Substitutions in a minibinder directed at a DUF1330 domain-containing protein

The site on this target, a DUF1330 domain-containing protein from Spirochaetia, poses a mixed chemical problem. It combines a strand with backbone groups open to hydrogen bonding, a cluster of nonpolar side chains, and helices on which acidic and basic residues lie close together. A binder has to cover this surface while compensating the polar groups that lose contact with water. All structures and binding effects described here are predicted, and none has been measured.

Target sequence: MAVEDLVGLCVTDEALYTKYREGMMPLLEKAGGYFRYDAKIQTELKSPVSHSINRIFIIGFPDQKSRDDFFSNPEYRAVRSEFFDKSVSAVSRLSQYKIEAAPGL

Starting sequence of the 89-residue minibinder: DNENVIKLTIEELAELAQENAEKLNLPLAVEYDGYRFEIISFLSETEDGDIVRYSFAVRYRKLTSPIWSHSSLVLQVDSNGEAEWYPEV

Backbone model:
């Protein structure tokens, strides 16, 4: 079963965050991962967390092993440390769920 | 079964983590890569060959910031019992 995470970020450096996406995307694809949804948020009307969320996305993997392979990959961890950690002030995983298949990819 | 090799269940690991925190009278916390992670609950156990991964729901923040993130942290243990932590999402 596929595993998907609904994630909200507070991006503080859009240019550096873009470099993160460029660096991680090939590694994500190699692991069989995908984005189902990705949007910038202009205005929040209700939130379960105290930090702002200006970027929201769903990141998915075909199974738990593929997800583990991606996050444990030293190459990904280096890209995260260099770009994500310096461009994002807060991250919250709002939900995680399993689905039978990854529709529309 | 004839060796004293015992694989902990998810429930047993969660109990051990909680008991360790209570015995030390401290929250169960990990500092990693300039962040403080506070463990909220146990999420899952996965195996990959001889590697075992334990995933925990956490809140975390940079040591220099009061702003908490909410995600997960993985404890990866190899066949020699050597462990490392790494964040997810």
């Amino acid at each position: 079963m596929a595993v998907e995470d609904l994630v909200g970020l507070c991006v503080t450096d859009e240019a550096l965050y873009t470099k993160y996406r460029e660096g991680m995307m090939p590694l994500l694809e190699k692991a069989g991962g995908y984005f189902r949804y990705d949007a910038k948020i202009q205005t929040e009307l209700k939130s379960p967390v105290s930090h702002s969320i200006n970027r929201i996305f769903i990141i998915g993997f075909p199974d738990q092993k593929s997800r583990d392979d991606f996050f444990s990959n030293p190459e990904y961890r280096a890209v995260r440390s260099e770009f994500f950690d310096k461009s994002v002030s807060a991250v919250s995983r709002l939900s995680q769920y399993k689905i039978e298949a990854a529709p529309g990819l | 079964d004839n060796e004293n090799v015992i694989k902990l269940t998810i429930e047993e690991l969660a109990e051990l983590a909680q008991e360790n925190a209570e015995k030390l009278n401290l929250p169960l916390a990990v500092e990693y890569d300039g962040y403080r992670f506070e463990i909220i609950s146990f999420l899952s156990e996965t195996e990959d060959g001889d590697i075992v991964r334990y995933s925990f729901a956490v809140r975390y923040r940079k040591l220099t910031s009061p702003i908490w993130s909410h995600s997960s942290l993985v404890l990866q243990v190899d066949s020699n019992g050597e462990a490392e932590w790494y964040p997810e999402v």

Each design is made from the current lead and compared with it, beginning with the starting sequence.

The first design carries S69Y, in the binder's fourth strand, where the serine lies against target V91 and hydrogen bonds to its backbone. In the S69Y variant, the binder's predicted hold on the target is much weaker. No reliable bound structure emerges, so the tyrosine's contacts are unknown. A large ring probably cannot fit where the small hydroxyl reaches the target backbone.

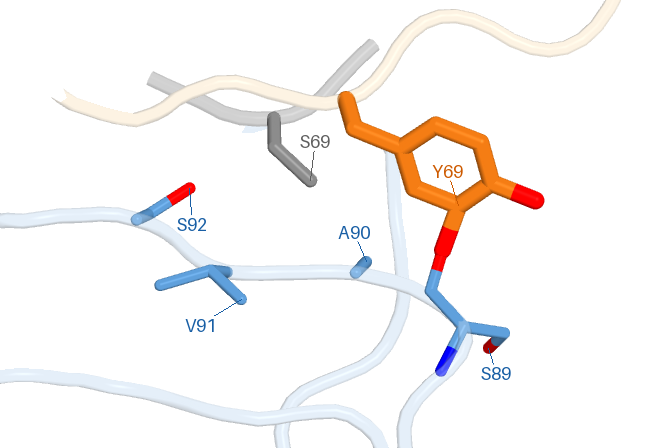
S69Y is shown near target S89, A90, V91 and S92, with the old side chain gray, the new one orange and target residues blue. In every panel, a dashed line is a polar contact in that particular model; the text goes by what most predictions agree on, which may be fewer bonds.

Binder E88, in the terminal loop, forms a salt bridge with target R67, touches F71, sits near the like-charged D68 and makes a backbone hydrogen bond to R80. With E88G, the binder is predicted to hold the target far less firmly. Its placement becomes uncertain, possibly because glycine both removes side-chain packing and loosens the loop.

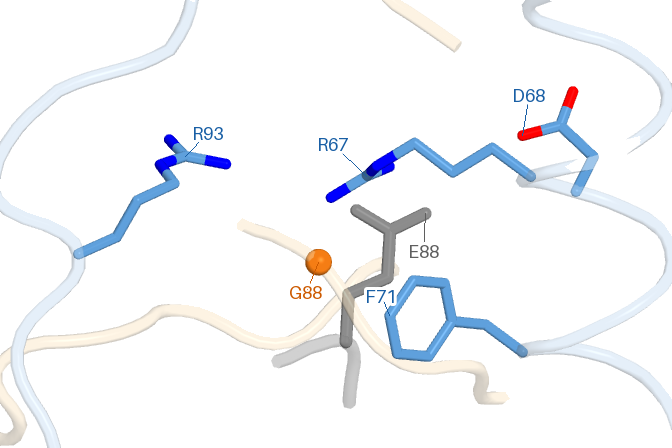
E88G is overlaid on the earlier design's pose beside target R67, D68, F71 and R93.

S69R replaces the serine that bonds to the backbone of target V91 with a long, positively charged residue. Were the binder to take on S69R, the expected result would be a loss of binding. The complex cannot be modelled with confidence, but arginine seems ill suited to reproducing serine's short-range bond.

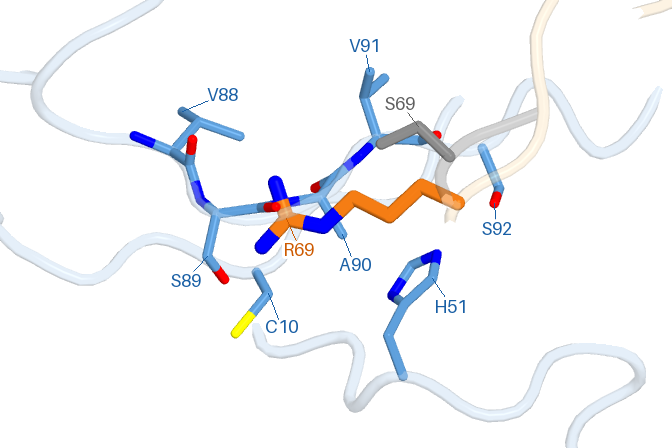
S69R is overlaid on the earlier design's pose near target C10, H51 and V88 through S92.

S69V puts a small nonpolar residue at the same contact with target V91. In this variant, the computed hold on the target is weaker, and again there is no dependable bound arrangement. Since valine fares poorly along with tyrosine and arginine, the position likely needs serine's hydroxyl, its very small size, or both.

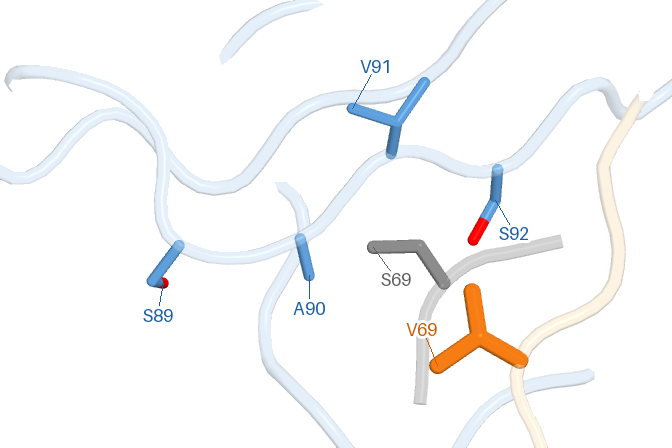
S69V is shown beside target S89, A90, V91 and S92.

The next design combines Y86Q and V89Y. Binder Y86, in the fifth strand, rests on target F71, S72 and R77, while the terminal binder residue V89 touches target D5, V7 and F71. With both substitutions, the binder is predicted to hold the target about as firmly, and neither is kept. Q86 retains only target S72. Y89 keeps valine's contacts, reaches target I59 and V91, and hydrogen bonds to D5 and, through its backbone, R80. Elsewhere, binder H70 meets target V49, and binder D33 and Y35 part from target D85. Gains at position 89 may offset losses at 86, although the pair does not separate their effects.

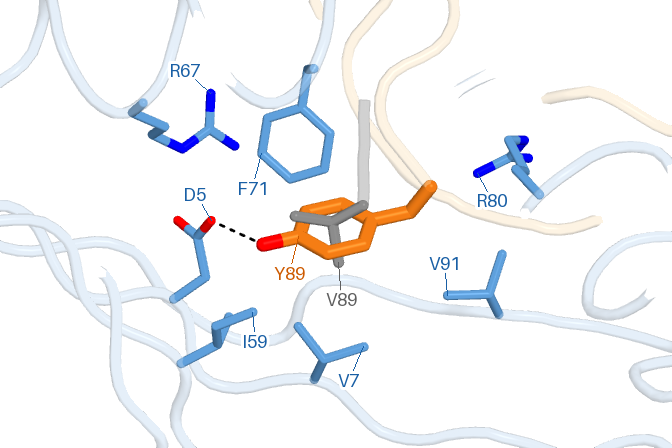
V89Y is shown among target D5, V7, I59, F71, R80 and V91.

V89F changes only the terminal valine that touches target D5, V7 and F71. Were the binder to adopt it, the predicted result would be an improvement in binding, and this design becomes the current lead. F89 keeps those contacts, adds target F57, I59 and V91, and makes a backbone hydrogen bond to R80. An aromatic ring apparently fills this nonpolar patch better than valine, consistent with the wider reach of tyrosine.

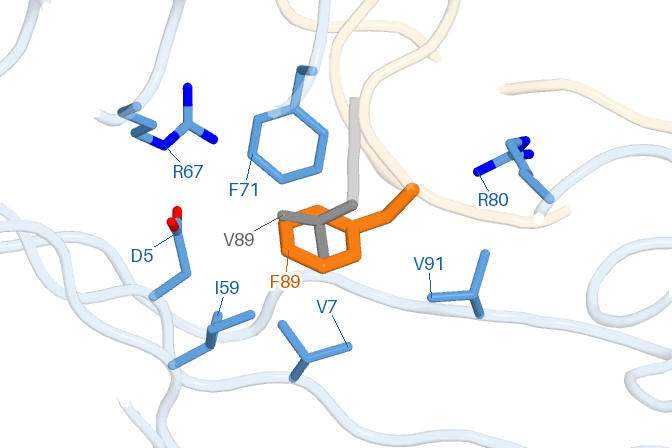
V89F is shown among target D5, V7, I59, F71, R80 and V91.

E88H replaces the glutamate that pairs with target R67 and lies against F71. In the E88H variant, the modelled hold on the target is much weaker. Histidine still touches F71, but offers R67 a hydrogen bond in place of the salt bridge. Binder F89 gains contact with target F84 while losing D5 and its backbone bond to R80, suggesting that the ring disturbs the seating of the terminal loop.

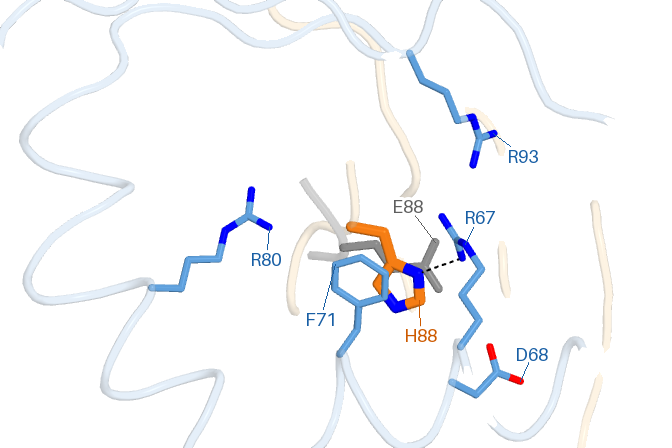
E88H is shown with target R67, D68, F71 and R80.

In the current lead, binder R53 on the third strand lies against target D68 and forms a salt bridge with it. With R53E, the binder is expected to hold the target less firmly. The glutamate remains near D68, so the likely cause is an attraction turned into a repulsion.

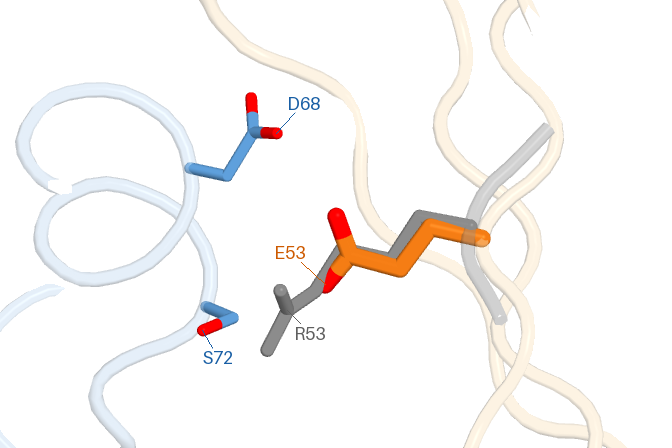
R53E is shown beside target D68 and S72.

W68Q alters a binder loop tryptophan that only grazes target H51 and A90. Were the binder to take on this substitution, the predicted result would be a large loss of binding. The variant has no trustworthy placement on the target. The tryptophan's marginal contacts do not explain so large an effect; it may instead support the binder's own structure next to S69.

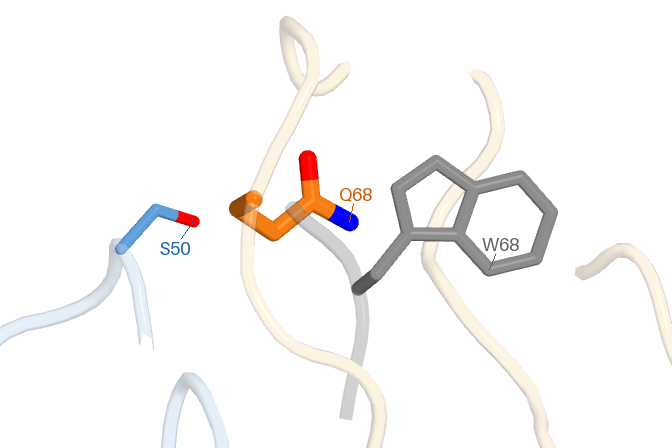
W68Q is overlaid on the earlier design's pose near target S50.

R53P exchanges the arginine paired with target D68 for proline. In this variant, the predicted hold on the target is far weaker, and the bound geometry is unresolved. Proline removes the salt bridge and also lacks the backbone amide hydrogen used in strand pairing, so it may distort the binder's sheet in a way that glutamate does not.

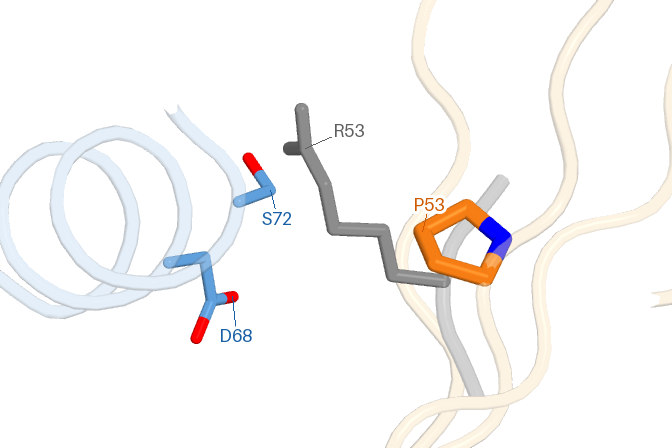
R53P is shown beside target D68 and S72.

Binder H70, in the fourth strand, makes backbone-to-backbone hydrogen bonds with target V91 and R93, and both touches and hydrogen bonds to S92. With H70D, the binder is computed to hold the target about as firmly, and the current lead keeps histidine. Aspartate loses the S92 contacts but preserves the backbone bonds, which suggests that strand pairing is the main contribution here.

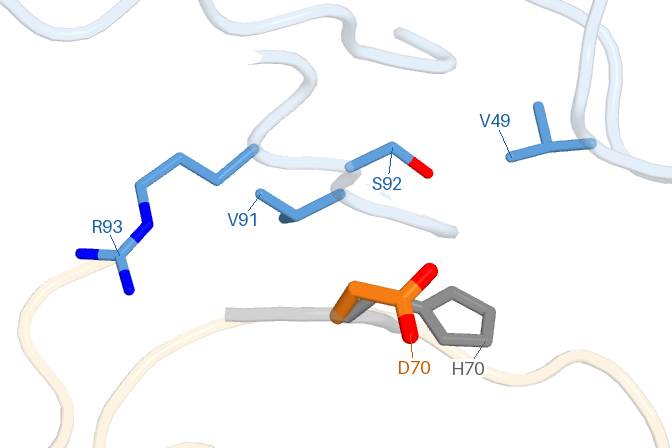
H70D is shown with target V49, V91, S92 and R93.

Another design pairs L28V with S72D. Binder L28, in the first strand, has no persistent contact with the target, whereas binder S72, in the fourth, hydrogen bonds to target R93. Were the binder to take on both, the expected result would be improved binding, and both join V89F in the current lead. V28 likewise makes no lasting contact, while D72 forms a salt bridge with R93. That charge pair is the more plausible cause, but neither substitution is tested alone.

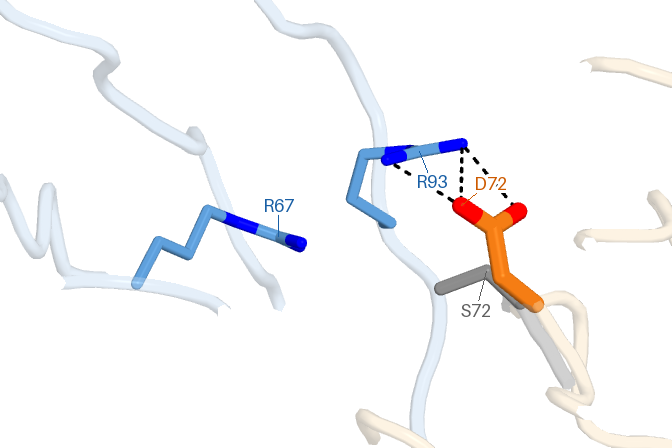
S72D is shown with target R67 and R93.

Y60E replaces a third-strand tyrosine that touches target V91 in the starting design and hydrogen bonds to target R80 in the current lead. In the Y60E variant, the predicted hold is much weaker. Glutamate finds no stable partner on the target, perhaps because it is too short to reach R80 despite its complementary charge. Binder H70 gains contact with target V49, but binder D48 loses its salt bridge to target K65 and binder R53 its packing against target D68, implying a wider shift.

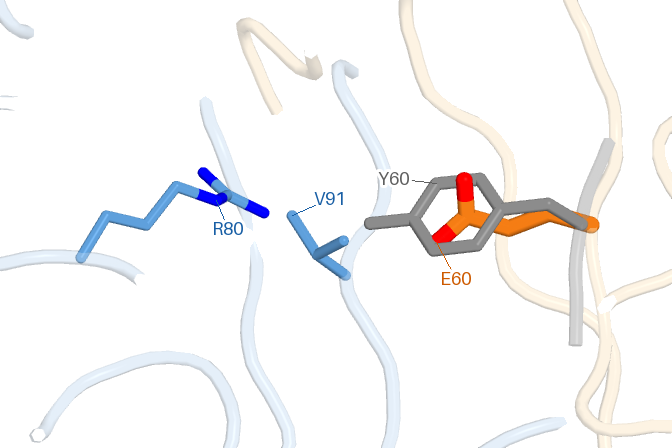
Y60E is shown with target R80 and V91.

Binder P87, in the fifth strand, rests against target R80. With P87V, the binder is predicted to hold the target more firmly, and the substitution is carried into the current lead. Valine only brushes R80, while binder H70 gains contact with target V49 and binder K62 loses its hydrogen bond to the backbone of target D85. These contacts do not readily explain the gain; valine may simply suit a strand better than proline.

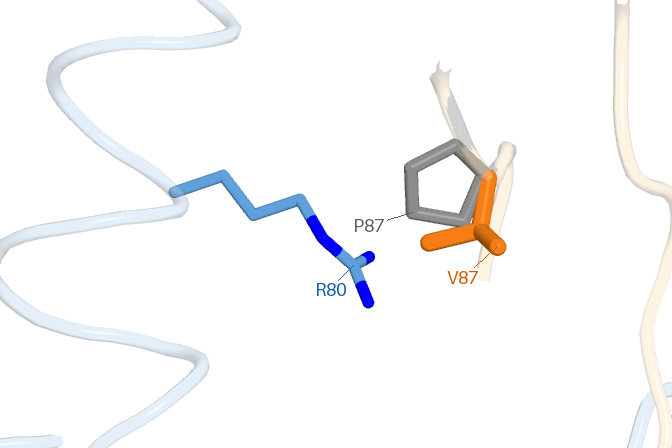
P87V is shown beside target R80.

E88V removes the charge that pairs with target R67 and lies close to D68. Were the binder to adopt it, the computed result would be essentially no change in binding, so glutamate stays. Valine keeps the contact with target F71 and the backbone bond to R80, and binder D72 now pairs with target R67. The glutamate's charge thus seems dispensable, at least with D72 present, which the glycine and histidine variants lack.

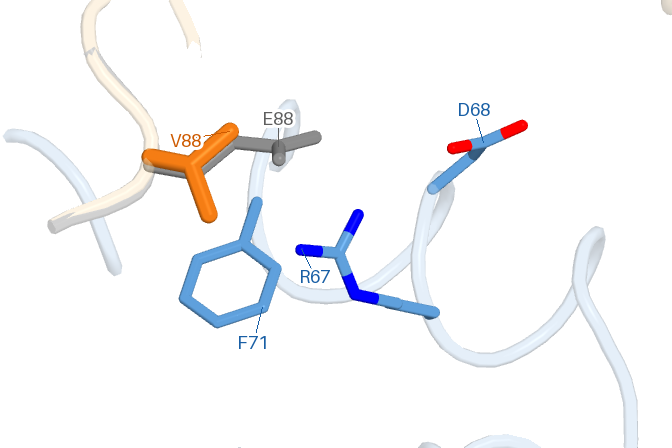
E88V is shown with target R67, D68 and F71.

E88W places a much larger residue where glutamate meets target R67 and F71. In this variant, the predicted hold on the target is far weaker. Tryptophan lies against target R67, D68 and F71 and keeps the backbone bond to R80, and binder D72 again pairs with R67. However, binder Y60 loses its bond to target R80, and binder Y86 loses target F71. As with histidine, a ring here appears to displace neighboring contacts that compact valine leaves intact.

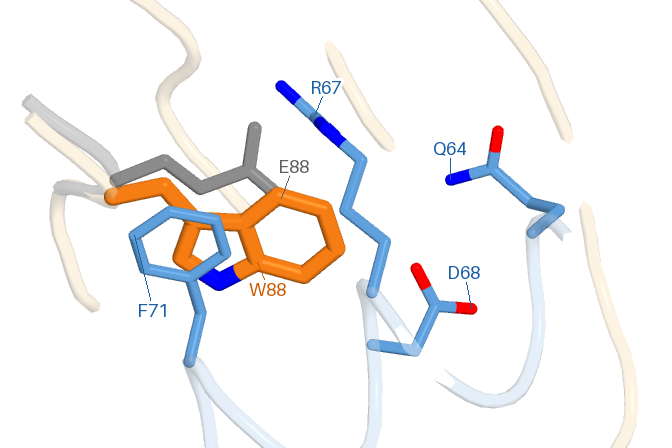
E88W is shown with target Q64, R67, D68 and F71.

The best design overall carries L28V, S72D, P87V and V89F. It is predicted to bind far better than the starting design, and its interface is modelled with confidence.

Final sequence: DNENVIKLTIEELAELAQENAEKLNLPVAVEYDGYRFEIISFLSETEDGDIVRYSFAVRYRKLTSPIWSHSDLVLQVDSNGEAEWYVEF

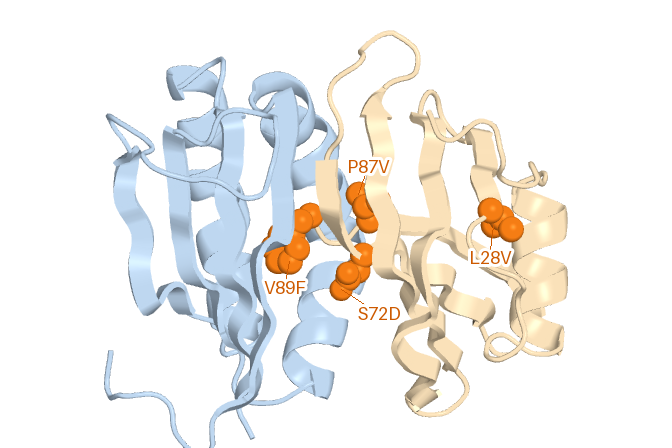
The final complex is shown with the target pale blue, the binder pale orange and the side chains that differ from the start as orange spheres.

Taken together, the predictions favor a binder that pairs its fourth strand with the backbone of target V91 and R93, using serine at position 69 and either histidine or aspartate at 70. They favor phenylalanine at binder position 89 for the nonpolar patch of target V7, I59, F71 and V91, and tyrosine at 60 to reach target R80. Complementary charges surround these contacts: binder R53 faces target D68, and binder D72, introduced together with V28, faces target R93. Binder D48 and E84 also pair with target K65 and R77, and binder Y86 covers target F71, although their individual contributions are untested.

The predictions also favor keeping binder W68, valine over proline at 87, and glutamate or, alongside D72, valine at 88. The binder substitutions to avoid are larger or nonpolar residues at 69, glycine or bulky rings at 88, glutamate at 53 or 60, proline at 53 and glutamine at 68.